The target is the AbiEi antitoxin C-terminal domain-containing protein from Cellulomonas.

Target sequence: MADALSLLPAPCVLPRLVRRGDLPPGEWVGMQLDGVLVALTDDVAVTTERPPEPGDRAQALAPALPRHGVLGRDAAAWVHAGGRAPARACVLVPVGVRRPDARPDRASAETVFAQGDVVVVAGVPVTSPVRTGADVARWVEGAAAVERLVALASCGVDLQEVRARLAAMTGRRHVRRAFGALEDASERVASLGVARGEPQRSASSGRAPVMR

Starting nanobody, numbered sequentially along the chain: QVQLVESGGGLVQAGGSLRLSCAASGRTSSIYAMGWYRQAPGKQRELVAAINSGGRTEYGDFVKGRFTISRGNAKNTVYLQMNSLSVEDTAVYYCAASTHNLDLEVAMLPRFVDYWGQGTQVTVSS

Co-folded model of the target and the binder:
Amino acid sequence: MADALSLLPAPCVLPRLVRRGDLPPGEWVGMQLDGVLVALTDDVAVTTERPPEPGDRAQALAPALPRHGVLGRDAAAWVHAGGRAPARACVLVPVGVRRPDARPDRASAETVFAQGDVVVVAGVPVTSPVRTGADVARWVEGAAAVERLVALASCGVDLQEVRARLAAMTGRRHVRRAFGALEDASERVASLGVARGEPQRSASSGRAPVMR
Amino acid sequence: QVQLVESGGGLVQAGGSLRLSCAASGRTSSIYAMGWYRQAPGKQRELVAAINSGGRTEYGDFVKGRFTISRGNAKNTVYLQMNSLSVEDTAVYYCAASTHNLDLEVAMLPRFVDYWGQGTQVTVSS
Repeated sequence: MADALSLLPAPCVLPRLVRRGDLPPGEWVGMQLDGVLVALTDDVAVTTERPPEPGDRAQALAPALPRHGVLGRDAAAWVHAGGRAPARACVLVPVGVRRPDARPDRASAETVFAQGDVVVVAGVPVTSPVRTGADVARWVEGAAAVERLVALASCGVDLQEVRARLAAMTGRRHVRRAFGALEDASERVASLGVARGEPQRSASSGRAPVMR
Repeated sequence: QVQLVESGGGLVQAGGSLRLSCAASGRTSSIYAMGWYRQAPGKQRELVAAINSGGRTEYGDFVKGRFTISRGNAKNTVYLQMNSLSVEDTAVYYCAASTHNLDLEVAMLPRFVDYWGQGTQVTVSS
């Protein structure tokens, strides 16, 4: 009786953001196959009337944020630039704040935030694109760091600003290897410009180096 | 470790004015941003106005130039001058303070507000 009467008035339109747990079994996969939804994460999708945007990705991760939490590192890079969703949301909290309880869907760390290090994306606090680049270079391992940095650059992040932000972190953990990842990403971005026929800077030009 | 005490609420006729005050006491040197939230019955709290230590201000969209936040000199007191009040401004107004040195929009997000006042009622009669 109650199931047969579940013919409640259907909404005229799906909400933009749909969570897997809110759908009957089978509809999650079916709506994706029908082109109604596109998955952002294993558990969150958006309707397909427009491509996913940073606000959609921020909202997908928002439930993982505790009090004082800011999306950071590879999660913030994914918010800004898309690509492969992070396996767990990285949440940064200010030094001196109680760290959030452990959860399978998030990882947490303490950090010091400077002015300009945090922005609001669709109501969600996220590290700024430049701070995100510095944190990705420091904390994301291997080729994934370079991939995230290239993606950020493709969305308009100036990797020289990232270099400057990173240089202000001299003496902090992983800063040396972070410069390595940043150099690799910068070379990849320059190579992509050559492949598209854009003018390139000479690798051996006589220009004085810019301090970074 | 910080206490916030609001004053200046009360009953006012539509078109009238009120000035709210919020005095911070205790470890006030840790405060980087202060502001006002309001909550009408059945509604969520919403930002009215905020100000940081550098004097930058922000206002909720509904304010439309009617309200002005300001800061007392060395006393860690903030004021909200409320002009052209309408019935829709009836709510409990809460002082809020953040100890996080972040951009004002972020510092005054509820998840970054560290201290709330008890609230003061503002009632606008028609």

All structures and changes in binding described here come from prediction, not measurement.

The first variant carries Glu58Leu in the binder's CDR2, and the modelled interaction gets stronger. Neither side chain makes a lasting contact with the target, and elsewhere binder Glu105 loses its packing against target Val120, so the contacts do not explain the gain. This variant becomes the parent, the design on which further substitutions are made.

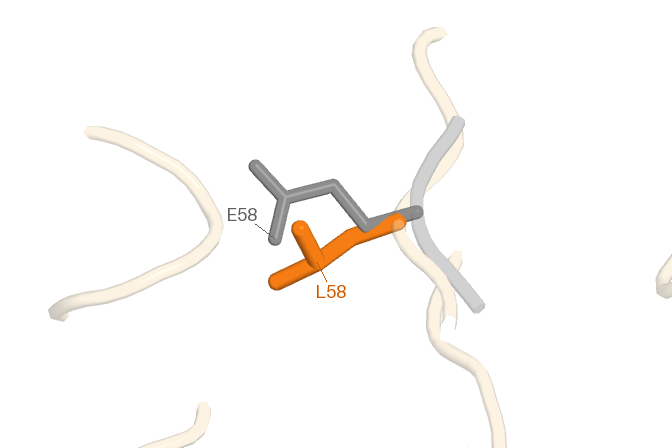
Glu58Leu, with the old side chain in gray and the new in orange; target residues, blue in close-ups, are too distant to be drawn here. Throughout, dashed lines are the polar contacts of just the one model drawn; some don't hold up in repeat predictions, and the text doesn't count them.

Asp103Tyr with Glu105Asp, both in CDR3, is predicted to be strongly deleterious. In the parent, Asp103 only grazes target Gln115, Gly116 and Val118, and Glu105 grazes target Val120. The variant has no reliable placement on the target. A bulky ring may fit poorly at 103, but its effect cannot be separated from that of shortening 105.

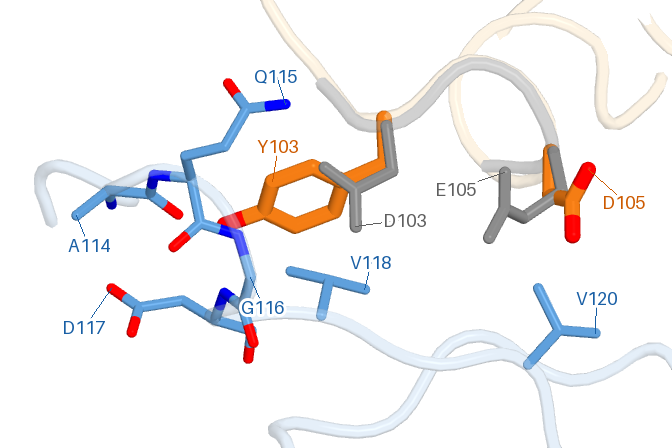
Asp103Tyr and Glu105Asp laid onto the parent's pose, beside target Gln115, Gly116, Val118 and Val120.

Leu109Ser and Arg111Phe, further along CDR3, together strengthen the modelled interaction. Binder Arg111 lay against target Leu65 and Pro125 and hydrogen-bonded to the backbone of Leu65 and Pro66. Phe111 gives up those bonds but rests against all of these residues, a nonpolar surface suited to a ring, and keeps the main-chain bond to target His68. Ser109 merely brushes target Pro125, where leucine covered both Val120 and Pro125. Meanwhile binder Glu105 and Val106 settle against target Val120, with Val106 also reaching Val119. Both substitutions are carried forward.

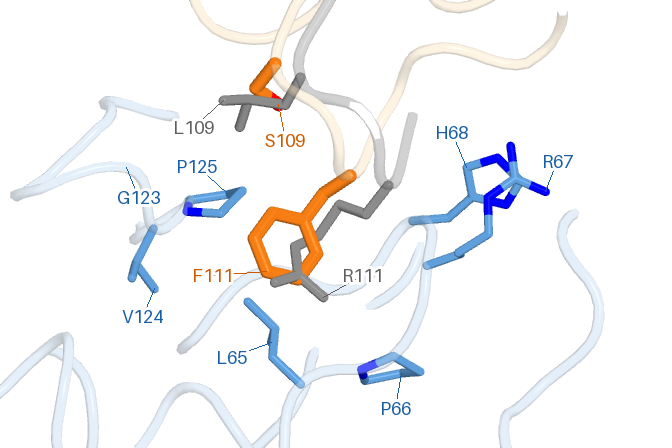
Leu109Ser and Arg111Phe with target Leu65, Pro66, His68 and Pro125.

With Leu102Ser and Phe112His, the modelled interaction gets much weaker. In the parent, Leu102 leans on target Phe113, and Phe112 nestles among target His68, Val70, Pro94 and Pro125. The variant finds no dependable pose. Both replacements are smaller and more polar, so lost hydrophobic packing is a likely cause, though either could be responsible.

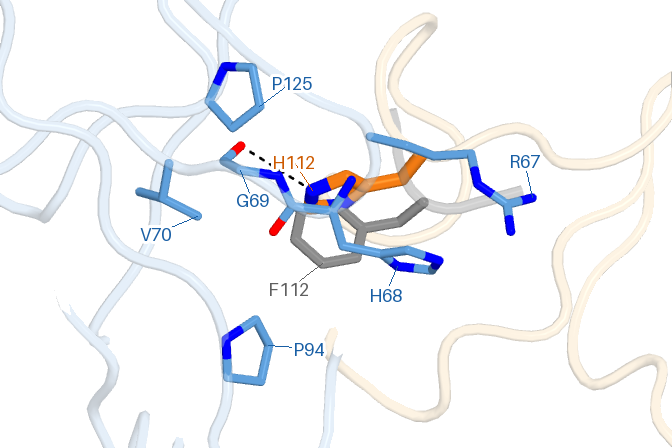
Phe112His among target His68, Val70, Pro94 and Pro125.

Asn101Leu plus Asp103Ser is predicted to be highly deleterious. Binder Asn101 hydrogen-bonded to target Gln115, and binder Asp103 to the backbone of target Gly116. Neither new residue holds a steady contact. Leucine has no side-chain group for such bonds and serine has a shorter reach than aspartate, which may loosen this part of the loop.

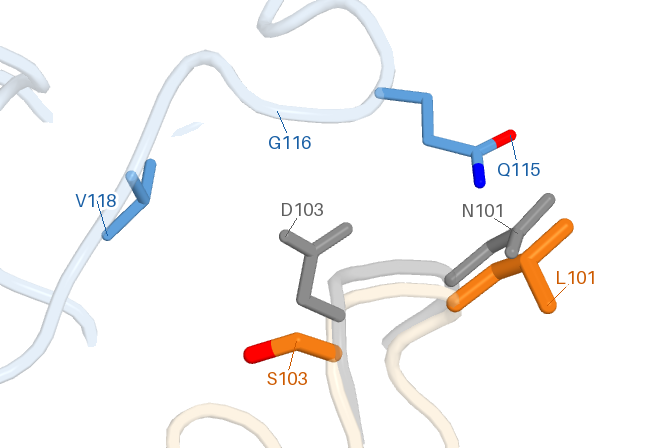
Asn101Leu and Asp103Ser near target Gln115, Gly116 and Val118.

Ser109Leu restores the starting residue, and the modelled interaction weakens sharply. The serine's light touch on target Pro125 gives way to a complex that cannot be placed with confidence. Leucine was accommodated here when binder position 111 was arginine, so the trouble seems to lie in combining it with Phe111, perhaps because both crowd toward target Pro125.

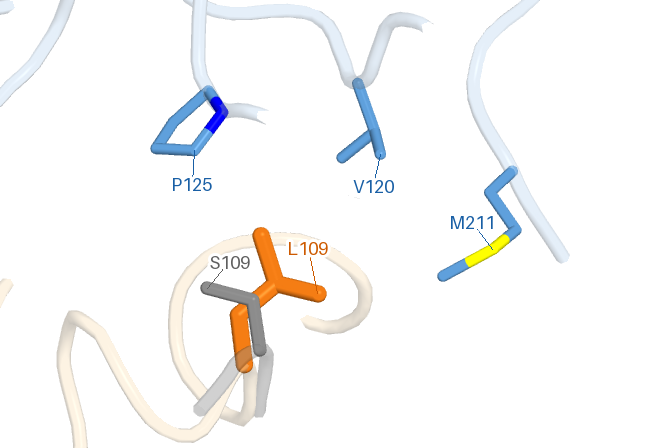
Ser109Leu with target Val120, Pro125 and Met211.

Asp114Asn is predicted to be strongly deleterious. Binder Asp114 forms a salt bridge with target Arg67 and a hydrogen bond to target His68, whereas the variant has no well-defined binding mode. Asparagine keeps nearly the same shape but lacks the negative charge, which points to the salt bridge as an anchor.

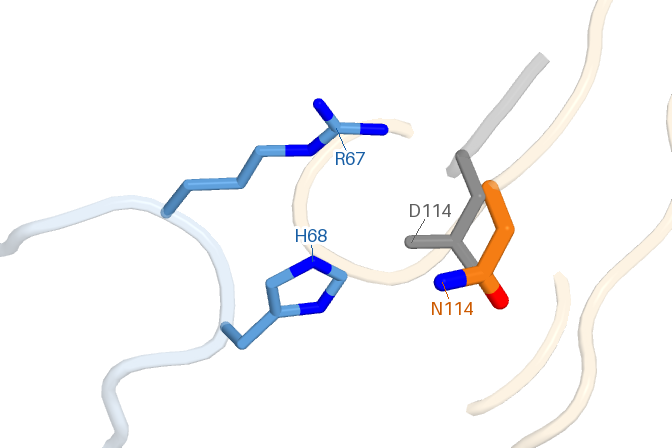
Asp114Asn beside target Arg67 and His68.

His100Arg makes the modelled interaction weaker. The binder's histidine sat against target His68 and hydrogen-bonded to it, while the longer, flexible arginine only skims target His68, Pro94, Val95 and Val97. Binder Asn101 also loses a hydrogen bond to target Gln115, and binder Phe112 its packing with target Pro94. Arginine appears to disturb its neighbours without offering a firm contact in return.

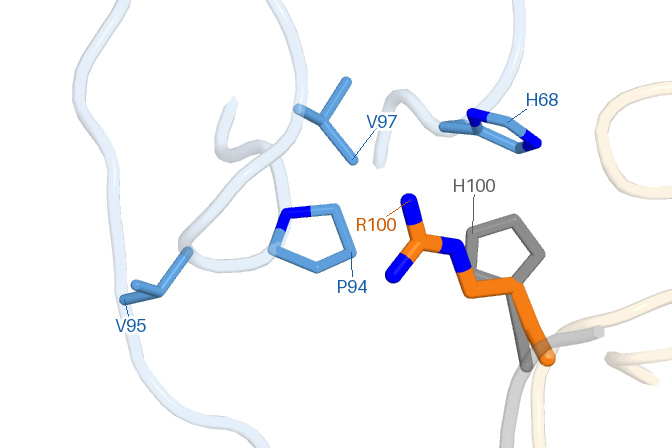
His100Arg with target His68, Pro94, Val95 and Val97.

The variant combining His100Met and Leu102Ser has a far weaker modelled interaction. It replaces the binder side chains that engaged target His68 and Phe113, and no credible pose emerges. Leu102Ser has now appeared in two severe losses, consistent with a useful hydrophobic contact at 102, but each time another substitution accompanies it.

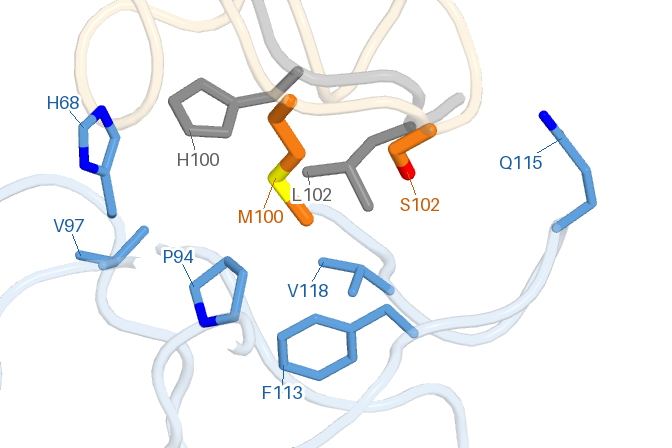
His100Met and Leu102Ser near target His68, Pro94, Phe113 and Gln115.

Phe112Tyr is predicted to be severely deleterious. The parent's ring lies among target His68, Val70, Pro94 and Pro125, and adding a single hydroxyl leaves the binder without a trustworthy placement. The site is probably too snug or too nonpolar for that group. This substitution stands alone, so it shows that position 112 is sensitive in its own right.

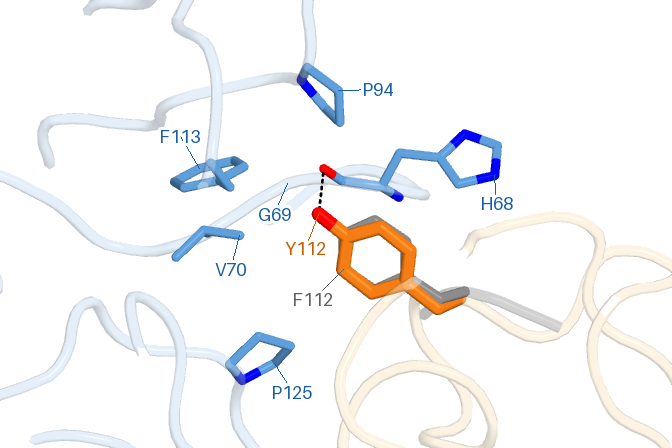
Phe112Tyr surrounded by target His68, Val70, Pro94, Phe113 and Pro125.

His100Phe, Leu102Gly and Ser109Asp are jointly predicted to be very deleterious. The parent's residues met target His68, Phe113 and, lightly, Pro125, respectively; the variant's position is too uncertain to assign contacts. Phenylalanine cannot make histidine's hydrogen bond, glycine has no side chain to pack, and aspartate brings charge near a nonpolar patch. Any of these could contribute.

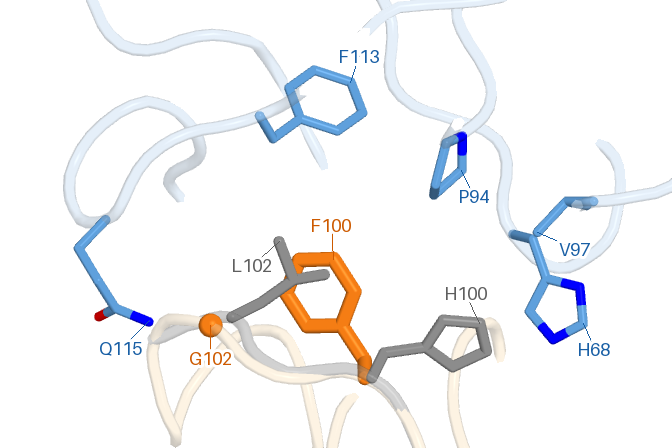
His100Phe and Leu102Gly laid onto the parent's pose, near target His68, Pro94, Phe113 and Gln115.

With His100Ser, Ser109Leu and Phe111Asn, the modelled interaction gets stronger. Binder Asn111 trades the ring's packing for hydrogen bonds to the backbone of target Pro66 and Gly69, keeping the main-chain bond to His68. Leu109 now covers target Val120, Gly123 and Pro125, plausibly because the smaller residue at 111 leaves it room. There are costs: Ser100 hardly reaches target His68, binder Asn101 and Asp103 lose hydrogen bonds to target Gln115 and Gly116, and binder Glu105 no longer rests on target Val120. The gain belongs to the combination, and all three substitutions pass into the new parent.

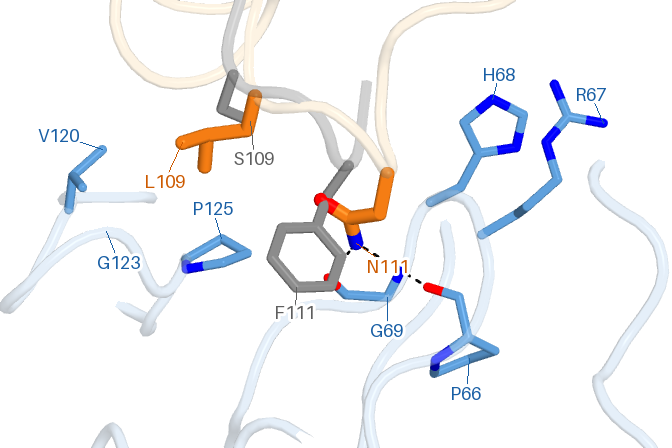
Phe111Asn and Ser109Leu with target Pro66, His68, Gly69, Val120, Gly123 and Pro125.

Asp114Asn, made on this new parent, greatly weakens the modelled interaction. The aspartate still pairs with target Arg67 and hydrogen-bonds to target His68, and its neutral counterpart again yields no convincing complex. The same result in two backgrounds supports the inference that the charge matters.

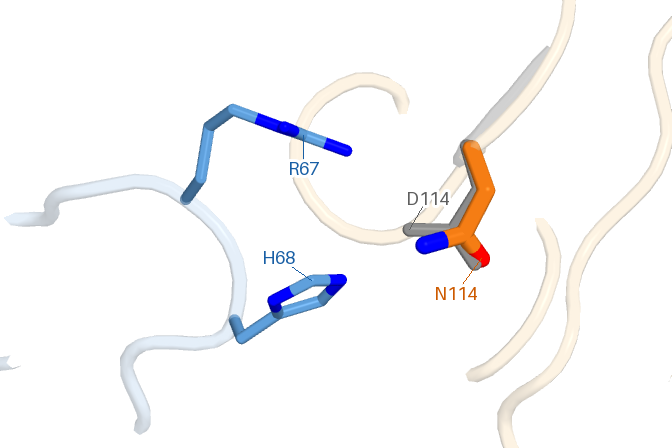
Asp114Asn laid onto the parent's pose, beside target Arg67 and His68.

Asp114Phe is predicted to be highly deleterious. A nonpolar ring can reproduce neither the salt bridge to target Arg67 nor the side-chain hydrogen bond to target His68, and the variant's placement is unresolved. Hydrophobic bulk seems to be no substitute for the carboxylate.

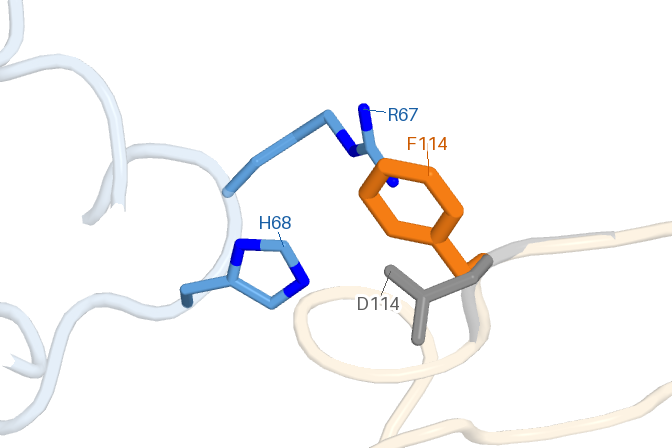
Asp114Phe overlaid on the parent's pose, with target Arg67 and His68.

Pairing Asp103Gly with Asn111Ser leaves the modelled interaction much weaker. Binder Ser111 retains the main-chain bond to target His68 but lacks asparagine's bonds to target Pro66 and Gly69, probably because it is too short to span them. Gly103 loses only faint contacts with target Gln115, Gly116 and Val118, though glycine may also make the loop floppier. The clearer contact loss is at 111, but neither substitution is isolated.

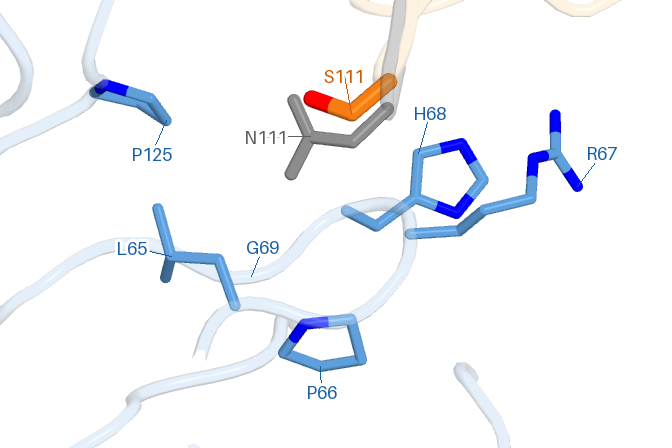
Asn111Ser next to target Pro66, Arg67, His68 and Gly69.

The variant with Asp103Thr, Leu109Met and Asn111His is predicted to be strongly deleterious. Binder Thr103 sits against target Gln115, and Met109 keeps target Val120 and Pro125 while losing Gly123. His111 hydrogen-bonds to the backbone of target Pro66, His68 and Gly69 and presses on Arg67, His68 and Pro125, and binder Leu102 gains contacts with target Gln115 and Val118. These plentiful contacts do not readily explain so large a loss. One clue is that the main-chain pairing between binder 111 and target His68 disappears, suggesting that the ring shifts the loop.

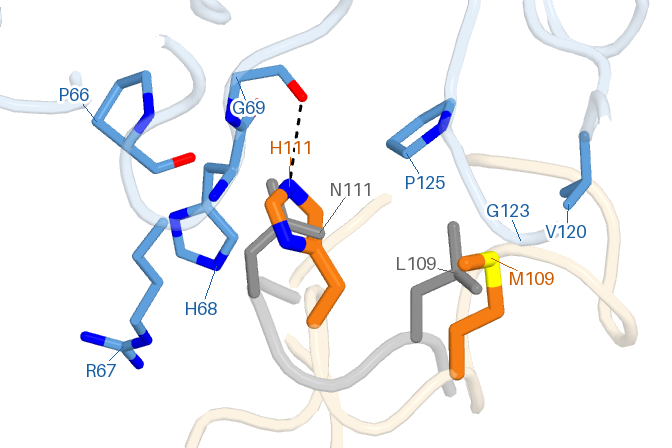
Asn111His and Leu109Met with target Pro66, His68, Gly69, Val120 and Pro125.

Asn111Phe on its own makes the modelled interaction far weaker. It removes the amide that bonded to the backbone of target Pro66 and Gly69, and no reliable pose remains. It also recreates the binder's Leu109 and Phe111 pairing, which fared badly before. Since phenylalanine was accepted alongside Ser109, competition for space near target Pro125 is a plausible reading of both losses.

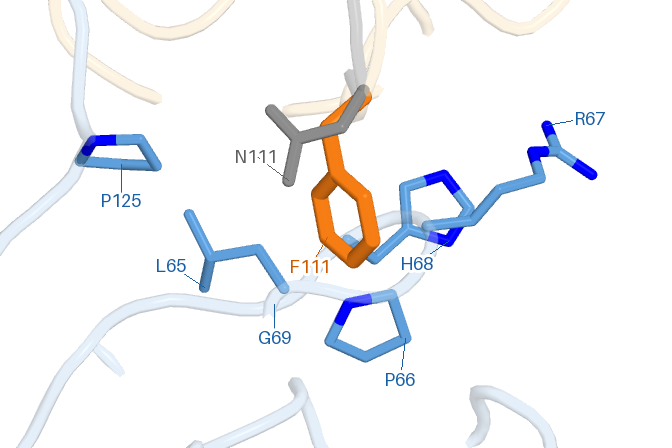
Asn111Phe laid onto the parent's pose, among target Leu65, Pro66, His68, Gly69 and Pro125.

The best design overall is the parent produced by His100Ser, Ser109Leu and Phe111Asn. Its net differences from the start are Glu58Leu, His100Ser and Arg111Asn, since position 109 has returned to leucine. Its modelled interaction is far stronger than that of the starting nanobody, and its interface is predicted with confidence.

Final sequence: QVQLVESGGGLVQAGGSLRLSCAASGRTSSIYAMGWYRQAPGKQRELVAAINSGGRTLYGDFVKGRFTISRGNAKNTVYLQMNSLSVEDTAVYYCAASTSNLDLEVAMLPNFVDYWGQGTQVTVSS

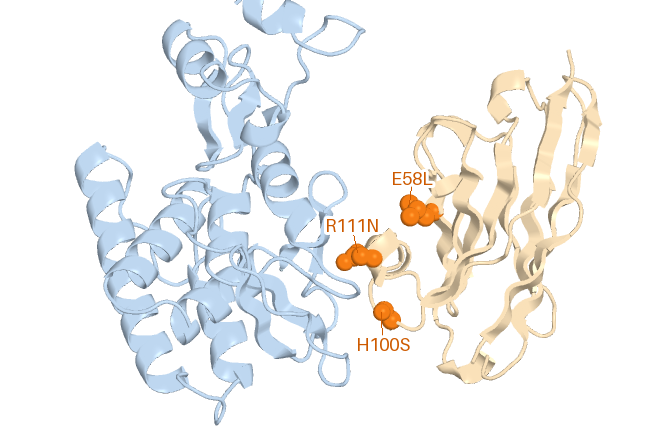
The whole final complex, with the target in pale blue, the binder in pale orange and the side chains of Leu58, Ser100 and Asn111 as orange spheres.

The predictions favor a CDR3 that combines polar bonds to the target's Pro66 to Gly69 loop with nonpolar packing on target Val118, Val120 and Pro125. Binder position 114 does best with a negatively charged aspartate facing target Arg67 and His68, and 112 with phenylalanine against target His68, Val70 and Pro125. Positions 109 and 111 are best chosen together: the preferred pair is a leucine covering target Val120, Gly123 and Pro125 and a compact asparagine bonding to the target backbone, with the main-chain bond to His68 intact. Binder Val106 adds packing on target Val118, though no variant tests it, and Leu58 helps without an evident contact.

The predictions disfavor removing the charge at binder 114, adding a hydroxyl to the ring at 112, placing arginine at 100 and combining Leu109 with Phe111. Every variant altering binder Asn101, Leu102 or Asp103 also fares much worse, so that stretch is safest left alone, although none of those substitutions is tested singly.